# A minibinder against the loops of a bacterial phytanoyl-CoA dioxygenase

The surface this binder covers on a bacterial phytanoyl-CoA dioxygenase is made mostly of loops. A phenylalanine and a proline form a nonpolar patch, bordered by charged side chains and a glycine-rich stretch.

Target sequence: MSAVDAVAAALYRDGVLEHKQALGRVWAAELAADIDAAGAAAPYACAHGGVGGAQRGYAEIHPEVLRGFVALVDHPWVRAVSAAVLGPDYRIMAVGLDHRSSGSADQPWHRDCPSPRATRRERRLTSLAFDVACVDSAPDTGAFEVVPGSQWESGADFEHEMFPARSEYARYARLAVRPCPRAGDISARSPLAIHRATQNHSDHRARPALVLRMGAPGVGNDGRHAMAVTRTFWLSLPPRVRRHMACPIVGALVPPAHGMAGAPGSMA

Starting binder, 75 residues: GLDKEEVLQMLLKLLGIDPKDEKMRAKLMKAIEMHNQGASADELSKYLADQGFDKWDVALTVAYMQYKQAKLEAQ

Predicted complex (target, then binder):
Amino acid sequence: MSAVDAVAAALYRDGVLEHKQALGRVWAAELAADIDAAGAAAPYACAHGGVGGAQRGYAEIHPEVLRGFVALVDHPWVRAVSAAVLGPDYRIMAVGLDHRSSGSADQPWHRDCPSPRATRRERRLTSLAFDVACVDSAPDTGAFEVVPGSQWESGADFEHEMFPARSEYARYARLAVRPCPRAGDISARSPLAIHRATQNHSDHRARPALVLRMGAPGVGNDGRHAMAVTRTFWLSLPPRVRRHMACPIVGALVPPAHGMAGAPGSMA
Amino acid sequence: GLDKEEVLQMLLKLLGIDPKDEKMRAKLMKAIEMHNQGASADELSKYLADQGFDKWDVALTVAYMQYKQAKLEAQ
């Protein structure tokens, strides 16, 4: 089995796949600094609630605020996973910040978006999220949990397509894994995999993560994401990155709206 | 604000609450009314906990209403 076939098989089976030390710790530290700077900007700077209460925020950002954006989206593994699952013409649709400050509450079990018809009818995955760790994670710092194989759940188990019924929670808790990535690790996942951020019990440590979102051609791109690029940034991108960008070119960047559950894009 | 009956019916399903449980229906309806009157997520969470909802019921209820509010505002 080729490495490409193995990646696709793993994501179709488990809905999640990890690449340890995909990027170095220097890159991760630079990303954390850029995230801190972006989080201090007006639309993101205040403590705000997201899914699961105060002290957690998710917000889409413009990629040119991230010095490491090209290194991320051009990473050989990120390209290989995206192409294997979404096809060679996959689209780079969004980048977002997932920030869990001290005291952030547990999220309920959820998925990032409703299950699309292609998934329900054809068993085809049409999008991916890459979670990029900026700092080392520990079980008590708001660690992410994900239920392997749950990207296929649908029908009567989902009275609401985003939120599973409370009766499923014991089962999810038994089946979930908690990766606890180190800085520079990347996790690829289906946005349909059932997951949650756990409570951040630490006194002072935020646990920032970057979420990169990819889509198959022609799926879910119609203004659902706030990402935009300036012309100068667009022209600076390597051609092999530029061909995948699915966002408008604008004269001036407007800060994206604060990303809440159900806002443009998806829940995190 | 949120359509109170629509949201109530979904919350009853999500939380697994008997739709004929009039006491629970009233507690959830009050939470929806508080949300529509501008109550914060923290205020809603405290109210629901005081009414005896466990932490998962609280998290799910608040998250669902935030999701519906965001969808309403995007229209």

All structures and outcomes here are computed, and none is confirmed by experiment. Each design mutates the incumbent, the best binder so far, and is compared with it.

## Helix 4 and the nonpolar patch

The first design is A59Q+L60V+Y67V, all in binder helix 4. Ala59 rests on target Pro108, Leu60 on target Pro108, Phe163 and Arg166, and Tyr67 on target His160, Met162 and Phe163. At a glance, the combination seems to hurt predicted binding badly. No reliable bound arrangement emerges. The two valines may leave the patch poorly covered, but no mutation can be blamed individually.

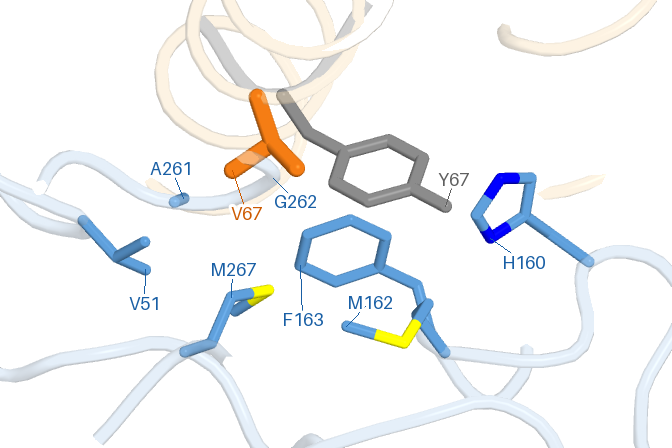
Y67V overlaid on the incumbent's pose near target His160, Met162 and Phe163, with the old side chain gray, the new one orange and target residues blue. Dashes in these pictures mark polar contacts in a single prediction; the text follows the consensus of the predictions, so the two can differ.

Y67R changes only the tyrosine lying against target His160, Met162 and Phe163. For binding to the target, it is predicted to be detrimental. The binder docks differently, with its Arg67 forming a salt bridge to target Asp5. A flexible, charged side chain probably substitutes poorly for a ring on this largely nonpolar surface.

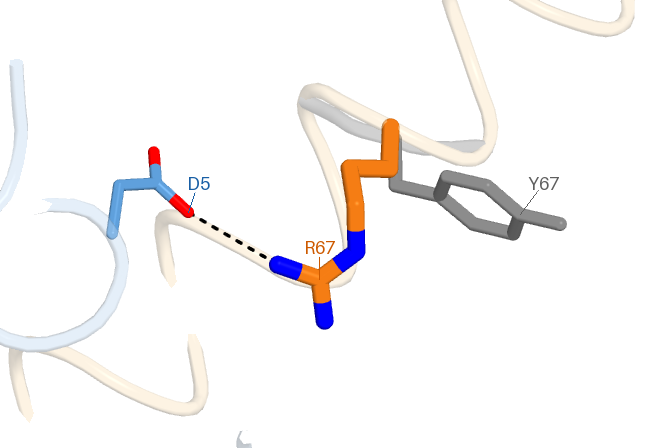
Y67R beside target Asp5, with the earlier binder superimposed on the new pose.

A59T+L60R+Q66K alters binder Ala59 and Leu60, both over target Pro108, and binder Gln66, which grazes the target's glycine-rich loop at Gly50 to Gly52. Modelled binding deteriorates sharply versus the incumbent, and the binder cannot be placed with confidence. Arg60 would bring positive charge onto the patch near target Arg166, a plausible penalty that this combination does not isolate.

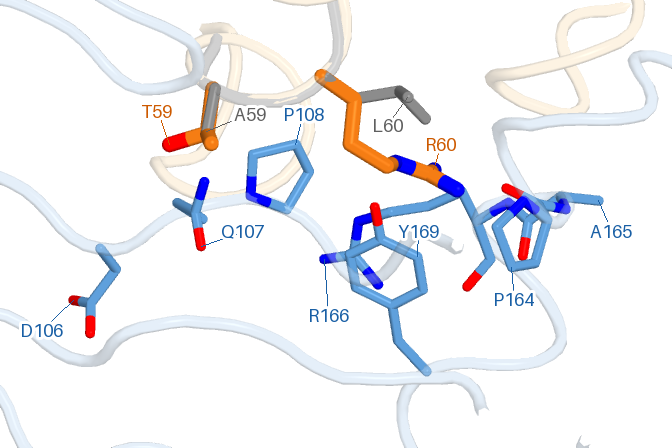
L60R and A59T overlaid on the incumbent's pose near target Asp106, Pro108, Arg166 and Tyr169.

A63G removes a helix 4 methyl group that presses on target Pro108 and Phe163. The binder with A63G is predicted to outbind the incumbent and takes its place. Gly63 only brushes the patch, while binder Leu60 gains contact with target Tyr169. Glycine usually costs helix stability, but here the missing bulk may let the helix settle more favorably. A63G is carried forward.

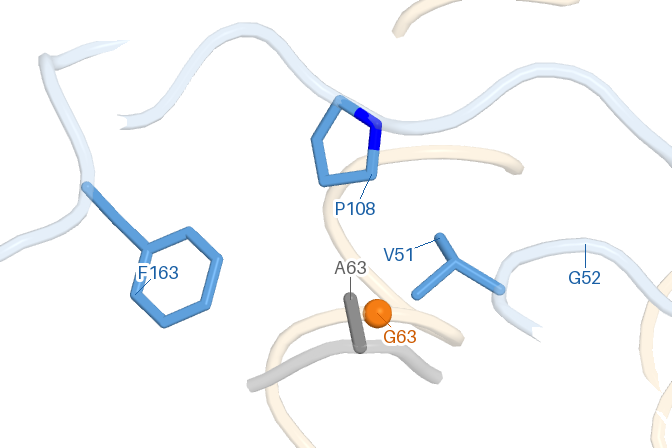
A63G opposite target Val51, Gly52, Pro108 and Phe163.

## The ends of helix 4 and the glycine-rich loop

A70K replaces an alanine late in binder helix 4 that has no consistent target partner. On first inspection, it seems to hurt predicted binding severely. Binder Lys70 reaches target Met260, and binder Trp56 and Tyr67 pick up target Ala173 and Pro264, respectively. These gains do not explain the decline, and they show that added contacts need not improve an interface.

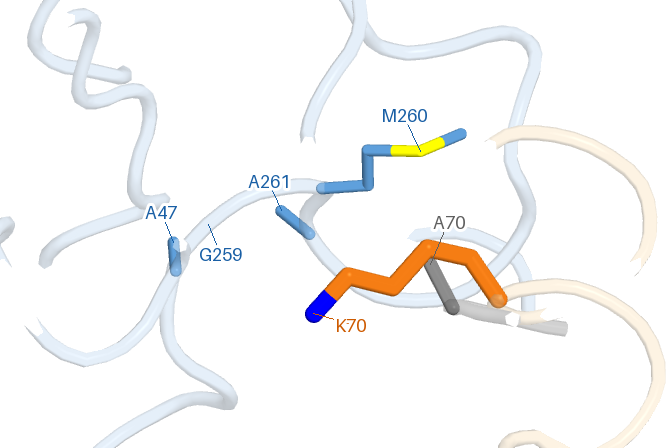
A70K near target Ala47, Gly259, Met260 and Ala261.

A41N+G63S+K71I changes three binder residues: Ala41 in helix 3 rests on target Gly53, Gly63 skims the patch, and Lys71 has no lasting contact. For binding, the set is computed to be detrimental. Asn41 hydrogen-bonds to the backbone of target Gly49, Ser63 presses on target Pro108 and Phe163, and binder Leu60 loses target Tyr169. This reverses the contact changes seen with A63G, suggesting that position 63 is best left without a side chain, though the other mutations may contribute.

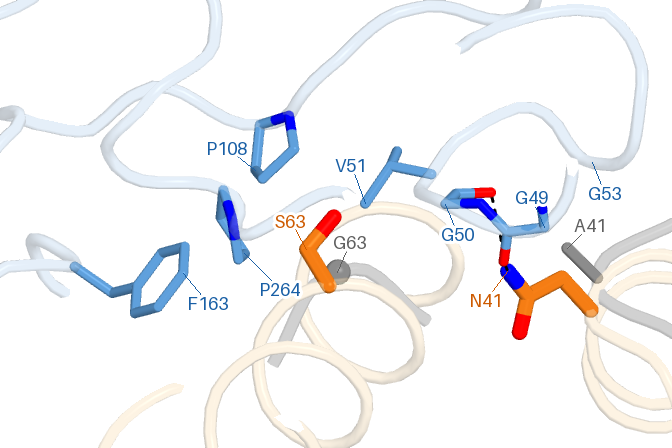
G63S and A41N with target Gly49, Gly53, Pro108 and Phe163.

D57A removes a carboxylate, early in binder helix 4, that forms a salt bridge with target Arg166. Predicted binding falls far below the incumbent's, and no dependable pose is found. Because this mutation stands alone, it points to Asp57 as an anchor, most likely through that charge pairing.

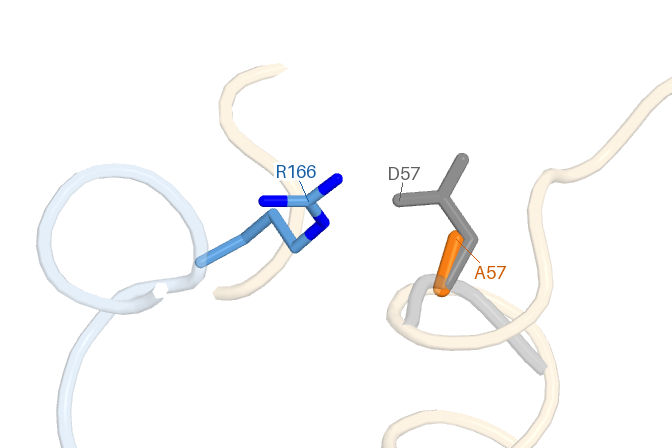
D57A overlaid on the incumbent's pose beside target Arg166.

K71F puts an aromatic ring near the far end of binder helix 4, where the lysine makes no regular target contact. The resulting binder is expected to underperform the incumbent. Phe71 finds no stable partner either, but the pose shifts and binder Tyr67 meets target Met267. The contacts offer no clear cause for the loss.

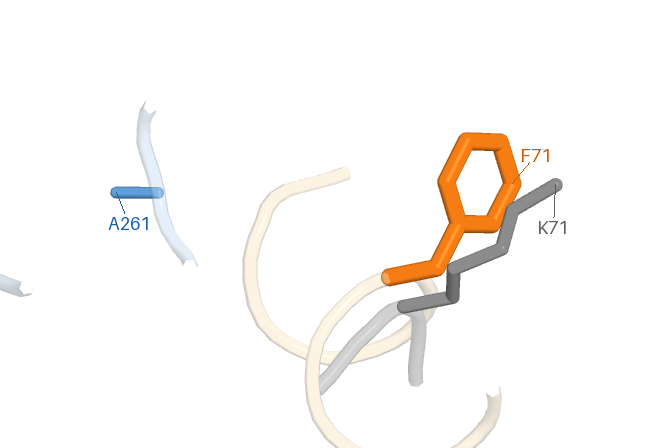
K71F near target Ala261.

In A59N+Y64F+Q66E, the original binder residues all engage the target: Ala59 lies on Pro108, Tyr64 lies on His160 and Phe163, and Gln66 hydrogen-bonds to the backbone of Gly50. A first look suggests that the trio greatly hurts modelled binding. The binder's placement becomes uncertain. A polar amide against proline, a lost hydroxyl or a new charge beside the loop could each be responsible.

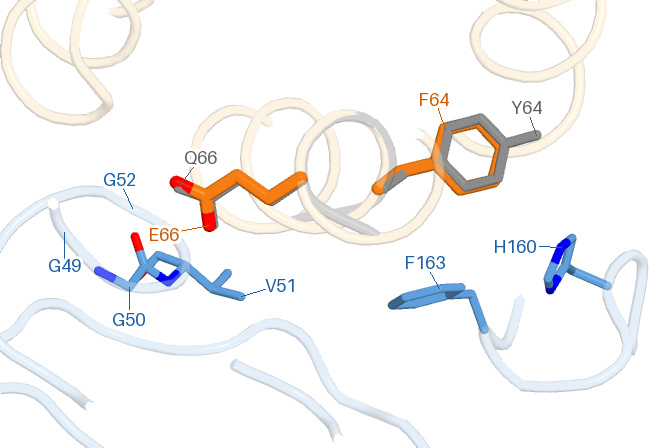
Q66E and Y64F overlaid on the incumbent's pose near target Gly50, Val51, His160 and Phe163.

Q66L alone removes the binder amide that bonds to the backbone of target Gly50. For binding to the target, it is predicted to be neutral, so the incumbent stays. Leu66 makes only glancing contact with target Gly53. The hydrogen bond therefore appears dispensable, perhaps because water can satisfy the loop about as well.

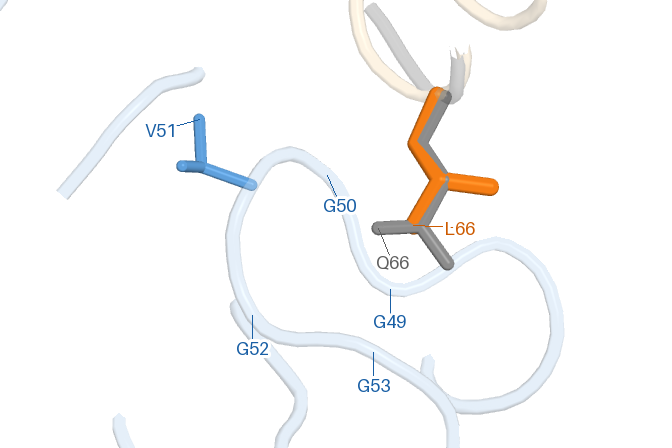
Q66L beside the target loop from Gly49 to Gly53.

## Helix 1 beside target Glu159 and Arg166

K13H replaces a lysine in binder helix 1 that lies against target Glu159. Computed binding deteriorates steeply versus the incumbent, leaving no trustworthy pose. Histidine is shorter and mostly uncharged at neutral pH, so it may lose both the reach and the attraction that suit a neighboring glutamate.

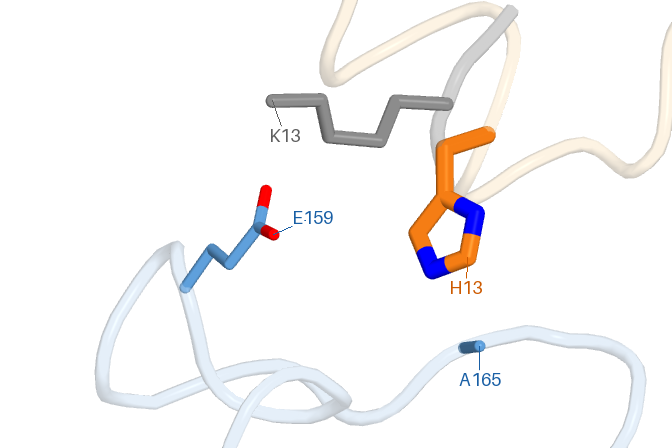
K13H near target Glu159 and Ala165.

L15E changes a helix 1 leucine that only just reaches target Arg166. The binder with L15E is predicted to underperform the incumbent by a wide margin. No convincing complex results, despite the chance of pairing opposite charges. So faint a contact hardly explains this; Leu15 may instead support the binder's own core, where a charge would be costly.

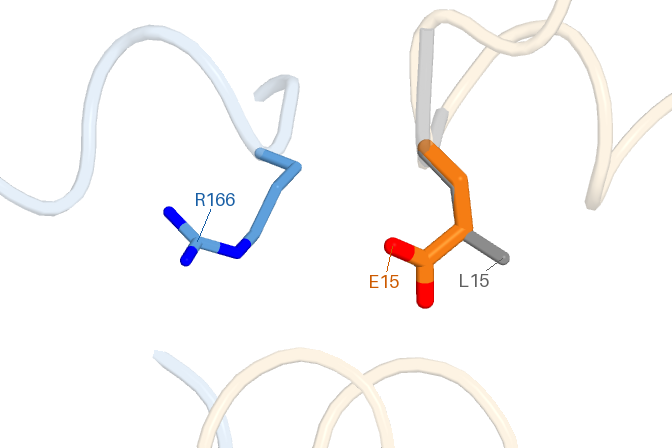
L15E overlaid on the incumbent's pose beside target Arg166.

## The two flanks of the patch

W56D+Q66Y+E73A spans binder helix 4. Trp56 lies against target Trp109, Arg166, Tyr169 and Arg196, binder Gln66 bonds to the backbone of target Gly50, and binder Glu73 has no persistent partner. On a quick reading, the set seems to help predicted binding, and this design becomes the incumbent.

Binder Asp56 keeps contact with target Arg166 and Tyr169 and forms salt bridges to both Arg166 and Arg196, although it also sits near the like-charged target Asp106. Binder Tyr66 rests on target Gly53, while Ala73 stays unengaged. Pairing with two arginines plausibly outweighs the repulsion, and a flat ring may suit the exposed backbone at a glycine. The credit belongs to the three mutations jointly, and all are carried forward.

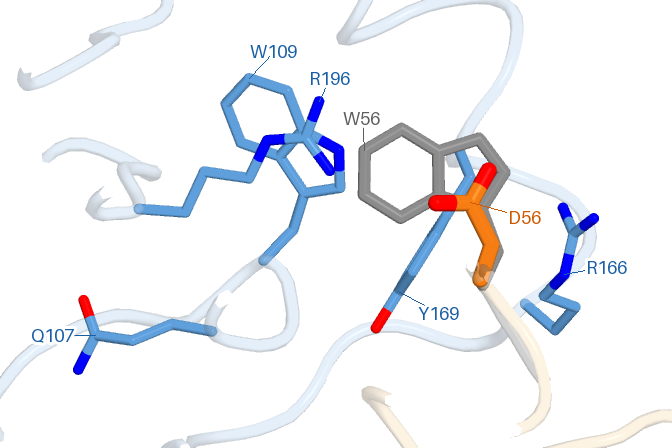
W56D among target Gln107, Trp109, Arg166, Tyr169 and Arg196.

A41K lengthens the binder's helix 3 alanine, which now sits against target Ala54. For binding, the mutation is predicted to be detrimental. Lys41 contacts target Gln55 instead. A small residue may fit best against this loop, which would agree with the earlier design containing Asn41.

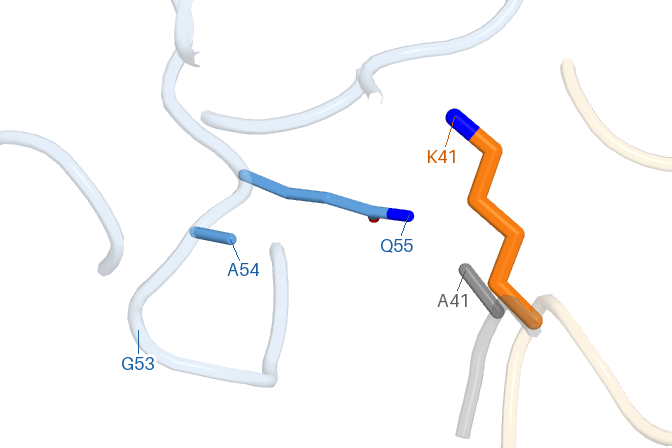
A41K beside target Gly53, Ala54 and Gln55.

## The interface as a whole

The best design overall is W56D+A63G+Q66Y+E73A. It is predicted to bind far better than the starting binder, with a confidently modelled interface.

Final sequence: GLDKEEVLQMLLKLLGIDPKDEKMRAKLMKAIEMHNQGASADELSKYLADQGFDKDDVALTVGYMYYKQAKLAAQ

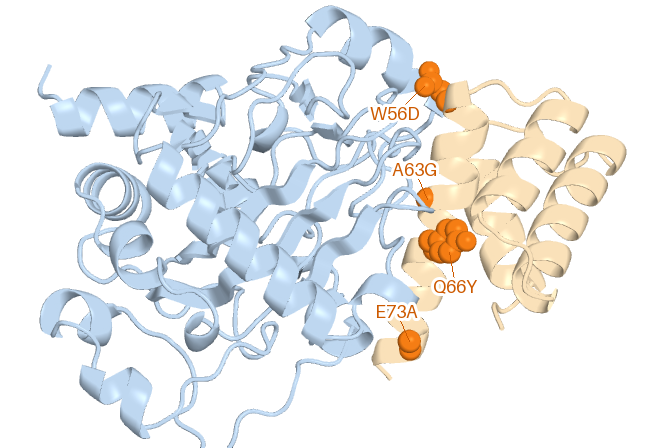
The final complex, with the target pale blue, the binder pale orange and side chains that differ from the start as orange spheres.

The predictions favor a helix that lays a nonpolar face over target Pro108 and Phe163: small Ala59, aliphatic Leu60, glycine at 63, and aromatic Tyr64 and Tyr67. Beside it, binder Asp54, Asp56 and Asp57 surround target Arg166, with Asp56 also reaching target Arg196. Helix 1 adds Lys13 against target Glu159, Met10 against target His160, and Leu14, which covers target Phe163 and shares a backbone hydrogen bond with target Arg166. Single mutations support the choices at binder positions 13, 57, 63 and 67, whereas the others rest on contacts or combined changes.

Binder position 66 is more tolerant, accepting glutamine, leucine or, in combination, tyrosine. The predictions disfavor removing the charge of binder Lys13 or Asp57, putting glutamate at 15 or arginine at 67, replacing Ala41 or Ala70 with lysine, and adding phenylalanine at 71.